The binder covers a patch of helices and loops on a group I truncated hemoglobin from Nocardia thailandica, a surface where aromatic and aliphatic side chains lie among polar and charged ones. All structures and outcomes described here are computed, and none has been tested in the laboratory.

Target sequence: MSSIYDRLGGHDTLHRLVTDHYRRLFTDPLLADYFSAANPNRLVEAQVRFLGQALGGPEVYAGEPLRAAHAGLSITRADFERVAAHLADALHAAGIPAATAGEVLDALAPLSGEIVEGD

Starting binder: MKYYIAFLEVDDERDREILRRNADKVREEFKEVFGDNVEMSVDGDVFLVFRLKAKNKKQASGIFFLIGQMIETFLRAHQ

Co-folded model of the target and the binder:
């Protein structure tokens, strides 16, 4: 197996993981408002596509970064770390080996640096 | 409900062309997830312009974060 996606168990495992992750986010009162405008089932489907692409390609995620220019609309670093902590818990609950879970979290960490402002 | 204006810079010319050609399809994906709370403008500039309808800044920030991921997904699927 060469990709993180394959080592996770493919689409069905990823779908269960994302579903559990967003269930945790929706029930966390410190985070829920970030996601409360989204239709939960449609959001899960969108996130499965996003993560599947991010984890199924080369270990280095190579797309051009998208940057907010006038946002003021960002997730705080503390809140992003809390989102990541829920993902780590969901990976553990899904039975994903710690090494693979670490790879998932490492693959997604650079994205936080491009979209987080202040607080 | 309040309105928030946000900008997403798309530096790559090919990515901008993909988004302009497929603007209606991208809007439909946003409608499936966010309903009528997201409007997107593709003006031929380096920026996508979004008008977000949200109850507060935290909700708007979450919408905008997710929009960025959805556009990246869309662009990769169309390369």
């Amino acid at each position: 197996m060469s990709s993180i996606y394959d080592r996770l168990g493919g689409h069905d495992t990823l779908h269960r993981l994302v579903t559990d992750h967003y269930r945790r986010l929706f029930t966390d009162p410190l985070l829920a408002d970030y996601f409360s405008a989204a239709n939960p089932n449609r959001l899960v489907e969108a996130q499965v596509r996003f993560l599947g692409q991010a984890l199924g390609g080369p270990e280095v995620y190579a797309g051009e970064p998208l940057r907010a220019a006038h946002a003021g609309l960002s997730i705080t670093r503390a809140d992003f770390e809390r989102v990541a902590a829920h993902l780590a818990d969901a990976l553990h609950a899904a039975g994903i080996p710690a090494a693979t879970a670490g790879e998932v979290l490492d693959a997604l960490a650079p994205l936080s640096g491009e979209i987080v402002e202040g607080d | 409900m309040k309105y928030y204006i946000a900008f997403l810079e798309v530096d790559d010319e090919r990515d901008r062309e993909i988004l302009r050609r497929n603007a209606d399809k991208v809007r439909e994906e946003f409608k499936e997830v966010f309903g009528d709370n997201v409007e997107m403008s593709v003006d031929g500039d380096v920026f996508l312009v979004f008008r977000l309808k949200a109850k507060n800044k935290k909700q708007a920030s979450g919408i905008f974060f997710l929009i960025g991921q959805m556009i990246e997904t869309f662009l990769r699927a169309h390369q």

The binder's second helix runs across the target from Tyr34 and Leu73 to Phe50 and Gln53. The end of its first helix meets target residues 38 to 43, and its first strand lies along target residues 66 to 70. Each trial edits the template, meaning the best design so far, and is compared with it.

## Trial 1: F7L

F7L is expected to make little difference. Binder Phe7, in the first strand, packs against target His70 and forms a backbone hydrogen bond with target Ala69. Leucine keeps that bond and rests on Ala69 instead, so the aromatic ring appears dispensable. The edit is not kept.

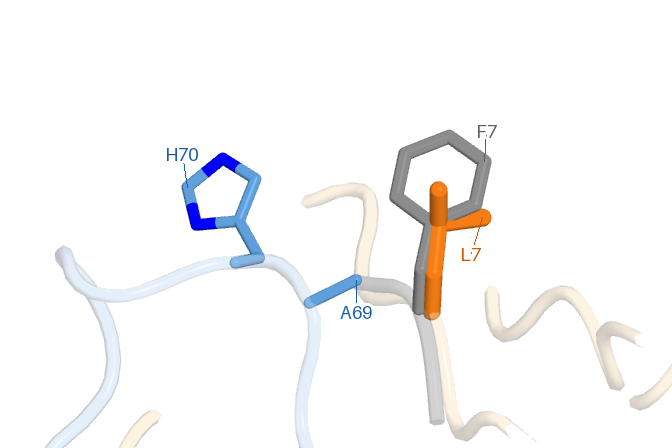
F7L beside target Ala69 and His70, with the old side chain in gray, the new one in orange and target residues in blue. Dashes in these pictures mark polar contacts in a single prediction; the text counts only contacts that most of the models share.

## Trial 2: Q59A+S61T

Predicted binding is essentially unchanged by Q59A+S61T. In the second helix, alanine gives up the hydrogen bond from binder Gln59 to target Ser36. Threonine preserves Ser61's packing on target Tyr34, Leu73 and Ser74 and adds Ile75, but loses the hydrogen bond to the Ser74 backbone. Binder Asn56 gains one to target Asp33. Gains and losses may cancel, and the template stands.

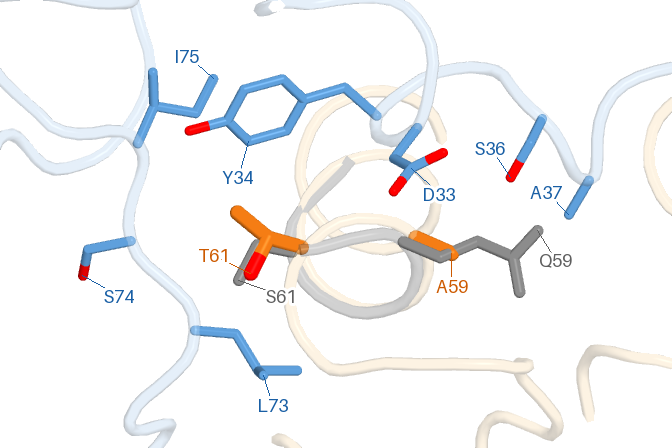
Q59A+S61T among target Tyr34, Ser36, Ala37, Leu73, Ser74 and Ile75.

## Trial 3: A60F

A60F is expected neither to help nor to hurt. Position 60 of the second helix touches target Leu73 as either alanine or phenylalanine, while binder Tyr4 loses its hold on Leu73 in the variant. The ring seems to fit without adding useful packing, and it is not adopted.

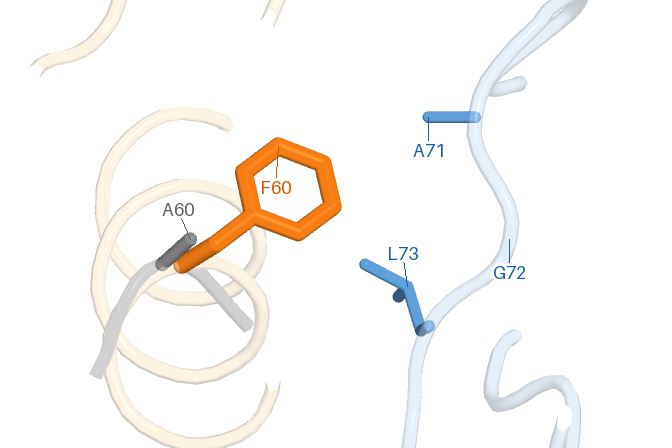
A60F near target Ala71, Gly72 and Leu73.

## Trial 4: F34A+K57L

F34A+K57L is expected to hurt severely, and the variant cannot be placed reliably on the target. In the template, binder Phe34 of the first helix leans on target Ala38. Binder Lys57 of the second helix lies against target Leu73 and hydrogen-bonds to the Gly72 backbone. Alanine removes hydrophobic bulk and leucine cannot donate a side-chain hydrogen bond, so either could be responsible. Both are discarded.

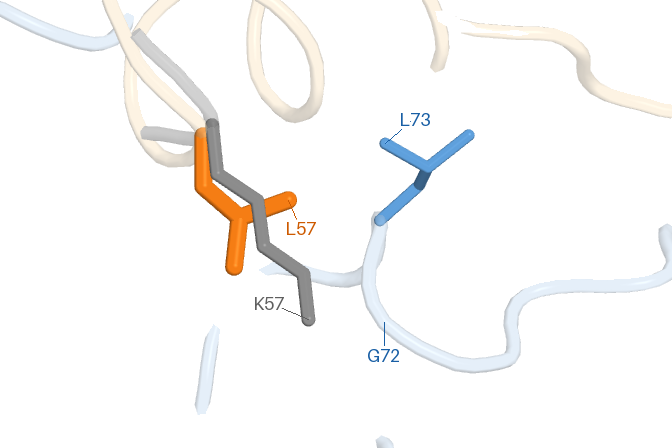
K57L next to target Gly72 and Leu73.

## Trial 5: V33N+F64L

The pair V33N+F64L is expected to hurt. Binder Val33, late in the first helix, nestles against target Ala38, Arg42 and Leu43. Asparagine keeps the backbone hydrogen bond to target Asn39 and adds a bond to the Leu43 backbone, but packs only on Arg42. In the second helix, Leu64 retains target Leu73 but loses Phe64's contacts with Ala68 and Ala71. Reduced nonpolar packing at either site could explain the decline, and the pair is dropped.

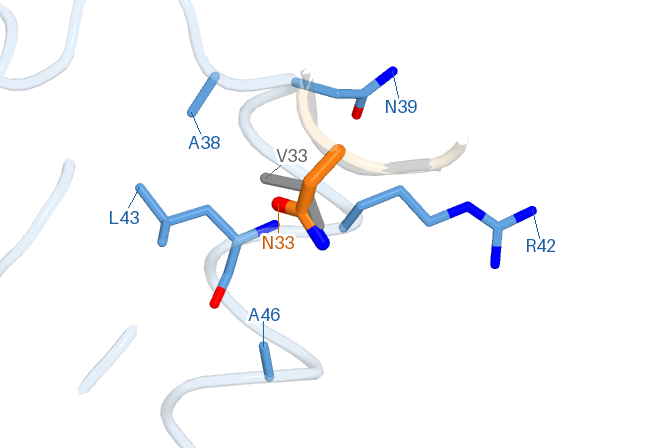
V33N among target Ala38, Asn39, Arg42 and Leu43.

## Trial 6: G62V

G62V is expected to hurt badly and leaves the binding mode uncertain. Binder Gly62, in the second helix, only grazes target Tyr34. Glycine's lack of a side chain probably lets the helix approach closely, where a branched valine would crowd the target. Glycine stays.

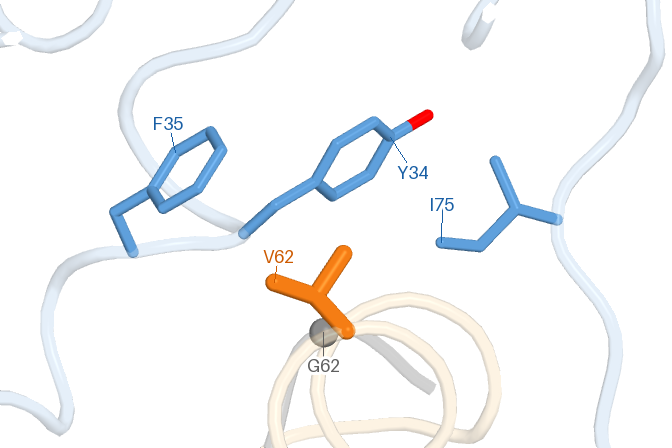
G62V facing target Tyr34, Phe35 and Ile75.

## Trial 7: S61L

With S61L, the edit is expected to hurt greatly, and no dependable complex emerges. Binder Ser61 fits among target Tyr34, Leu73 and Ser74 and hydrogen-bonds to the Ser74 backbone. Threonine is tolerated in trial 2 without that bond, so leucine's size is the likelier problem. Serine is retained.

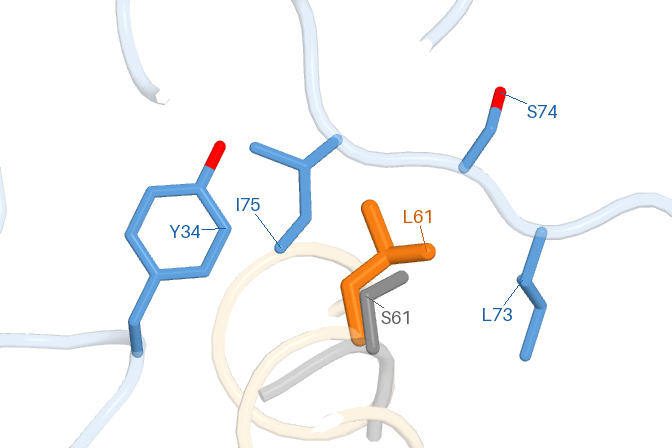
S61L among target Tyr34, Leu73, Ser74 and Ile75.

## Trial 8: V33K

V33K is expected to hurt. Lysine still touches target Arg42, but loses valine's packing on Ala38 and Leu43 and the backbone bond to Asn39. It also brings a positive charge close to target Arg49. Farther away, binder Gln69 loses its hydrogen bond to target Gln47. Poorer fit and charge repulsion plausibly both contribute, and the template keeps valine.

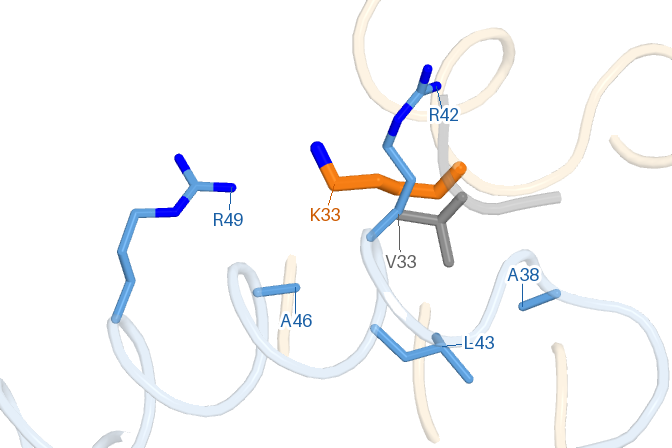
V33K near target Ala38, Arg42, Leu43 and Arg49.

## Trial 9: Q59E+F65Y

Q59E+F65Y is expected to help. Binder Glu59 keeps glutamine's hydrogen bond to target Ser36 and adds one to the Ala37 backbone, as suits a carboxylate, a good acceptor. Further along the second helix, Tyr65 keeps phenylalanine's contacts with target Ile75 and Ile115 and also reaches Phe80 and Ser112. The gain cannot be assigned to either edit alone. Both enter the template.

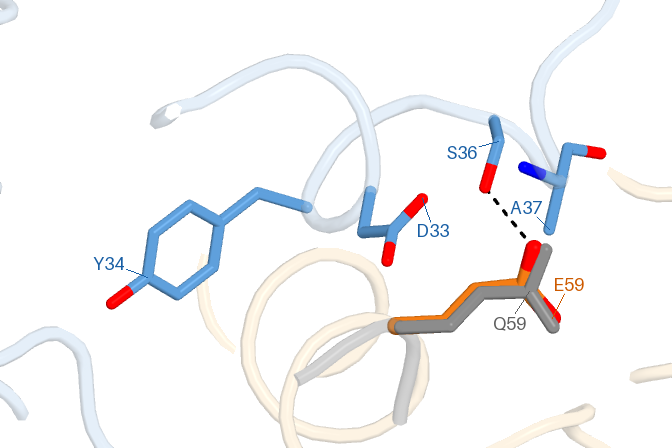
Q59E beside target Asp33, Tyr34, Ser36 and Ala37.

## Trial 10: F34M+E59D

F34M+E59D is expected to hurt sharply, with no trustworthy placement of the binder. Methionine replaces the rigid ring of binder Phe34, now resting on target Ala37 and Ala38, with a flexible chain. Aspartate may be too short for Glu59's hydrogen bonds to target Ser36 and Ala37. Trial 4 also removes Phe34 and fares similarly, which casts suspicion on that position without isolating it. Neither edit is kept.

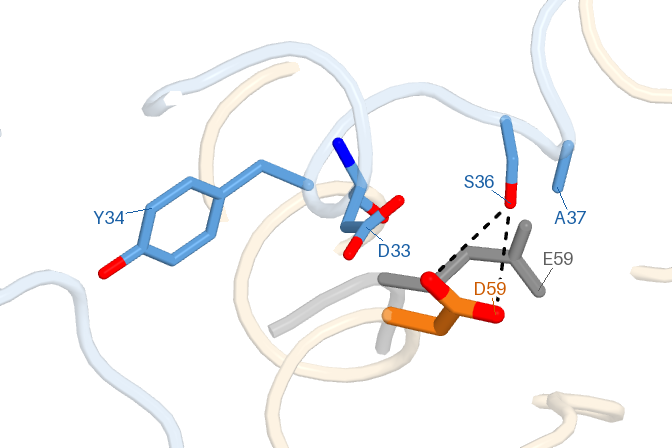
E59D beside target Asp33, Tyr34, Ser36 and Ala37.

## Trial 11: Q79L

Q79L is expected to hurt. Gln79, the binder's C-terminal residue, has no persistent contact with the target, and leucine merely brushes target Tyr61. The contacts do not explain the loss. The edit is set aside.

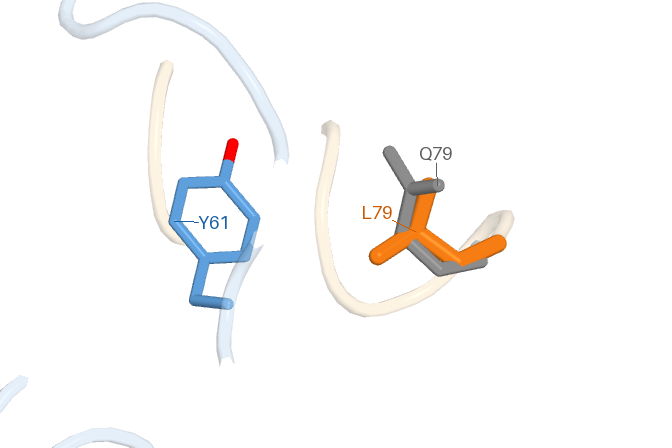
Q79L near target Tyr61.

## Trial 12: E9W

E9W is expected to hurt considerably, and the predicted pose becomes unreliable. Binder Glu9, in the first strand, pairs with target Arg67 through a backbone hydrogen bond, packing and a salt bridge. Tryptophan removes the complementary charge, and its bulk may disturb the backbone pairing. Glutamate remains.

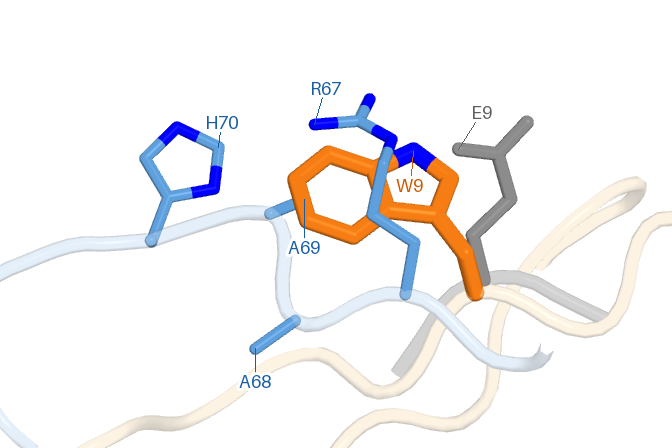
E9W, laid onto the earlier design's pose, beside target Arg67, Ala68, Ala69 and His70.

## Trial 13: L8V

No appreciable effect is expected from L8V. Leucine and valine at this first-strand position both pack against target Leu66, so the smaller aliphatic side chain seems sufficient. The template keeps leucine.

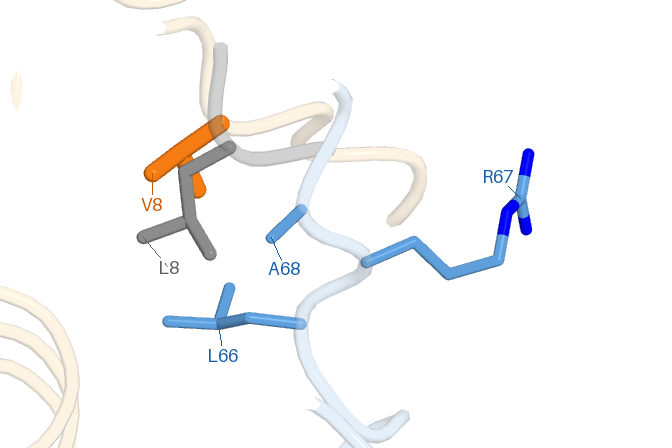
L8V alongside target Leu66, Arg67 and Ala68.

## Trial 14: Y65A

Y65A is expected to hurt. Binder Tyr65 reaches target Ile75, Phe80, Ser112 and Ile115, whereas alanine scarcely meets Ile75. Neighboring binder Leu66 also loses contact with target Phe35. A large side chain appears to be needed to fill this mostly hydrophobic site, although the trial does not distinguish tyrosine from phenylalanine. Tyrosine stays.

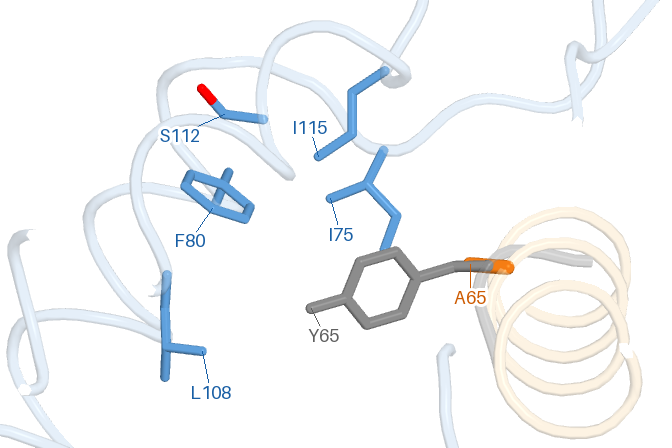
Y65A facing target Ile75, Phe80, Leu108, Ser112 and Ile115.

## Trial 15: V33D

V33D is expected to hurt heavily, and no reliable pose is found. A negative charge might seem to suit target Arg42, but binder Val33 also lies against nonpolar Ala38 and Leu43, where a carboxylate is probably costly to bury. Together with the asparagine and lysine variants, this suggests a site that prefers a compact hydrophobic side chain. The edit is rejected.

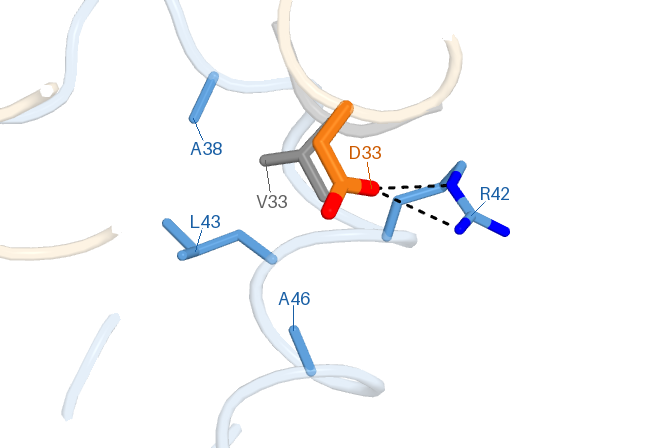
V33D among target Ala38, Arg42, Leu43 and Ala46.

## Trial 16: F7K

F7K is expected to help. Binder Lys7 makes only glancing contact with target His70, and the backbone hydrogen bond to target Ala69 disappears, so the contacts do not account for the gain. A polar side chain may simply suit this position better than phenylalanine or leucine. Lys7 joins the template.

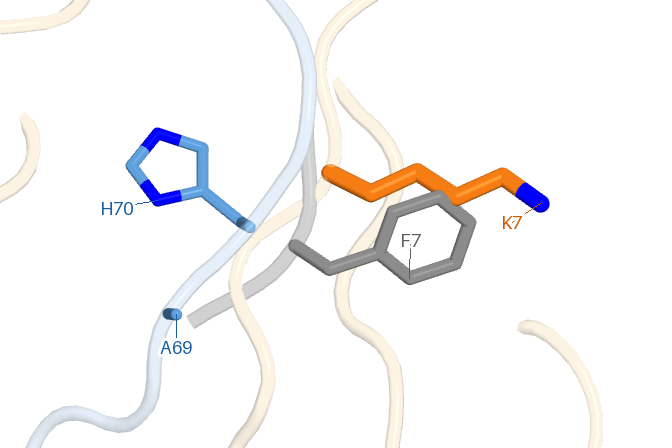
F7K beside target Ala69 and His70.

## Trial 17: F64M+R76I

F64M+R76I is expected to leave binding about the same. In the second helix, methionine gives up Phe64's packing on target Leu73 and just skims Ile115. Isoleucine touches target Gln53 and Tyr61 as Arg76 does, suggesting that this contact needs no charge. Binder Asp15 and Leu75 gain contacts with target Tyr61, possibly offsetting the loss at Leu73. The template is unchanged.

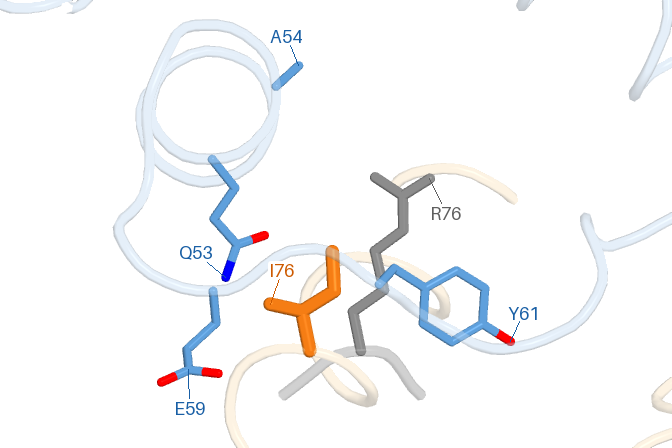
R76I near target Gln53, Ala54, Glu59 and Tyr61.

## The final design

The best design is the template from trial 16, which carries F7K+Q59E+F65Y. It is predicted to bind far better than the starting design, and its interface is modelled with confidence.

Final binder: MKYYIAKLEVDDERDREILRRNADKVREEFKEVFGDNVEMSVDGDVFLVFRLKAKNKKEASGIFYLIGQMIETFLRAHQ

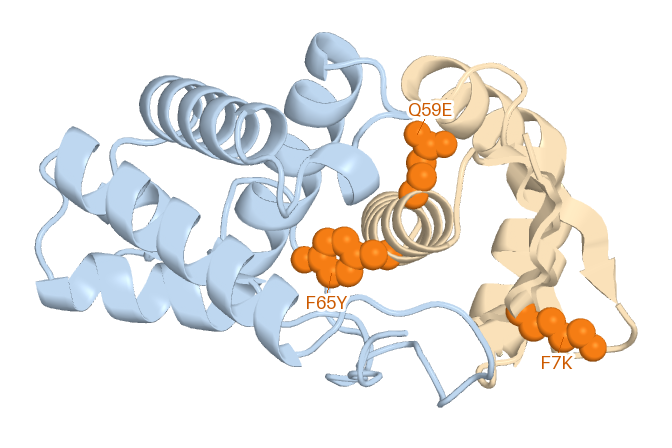
The whole final complex, with the target in pale blue, the binder in pale orange and the side chains that differ from the start as orange spheres.

## What the predictions favor

The second helix carries most of the modelled interface. The predictions favor glycine at binder position 62, facing target Tyr34, and a small residue at 61, against target Tyr34, Leu73 and Ser74. Position 65 calls for a large aromatic side chain against target Ile75. Its tyrosine is favored jointly with Glu59, which hydrogen-bonds to target Ser36 and Ala37.

In the final model, binder Lys55 and Lys57 form salt bridges with target Asp33 and Asp119, respectively. Binder Leu66 packs on target Phe35 and Leu43, and binder Gln69 hydrogen-bonds to target Gln47. None of these binder residues is tested alone.

In the first helix, the predictions favor a compact hydrophobic Val33 against target Ala38, Arg42 and Leu43. They probably also favor the ring of binder Phe34, though it is only changed in pairs. In the first strand, they prefer lysine at 7 and glutamate over tryptophan at 9, even though neither shows a steady target contact in the final model. Positions 8, 60, 64 and 76 tolerate some variation.

The changes to avoid, by these predictions, are bulk at binder positions 9, 61 and 62, polar or charged side chains at 33, truncation at 65 and leucine at the C-terminus.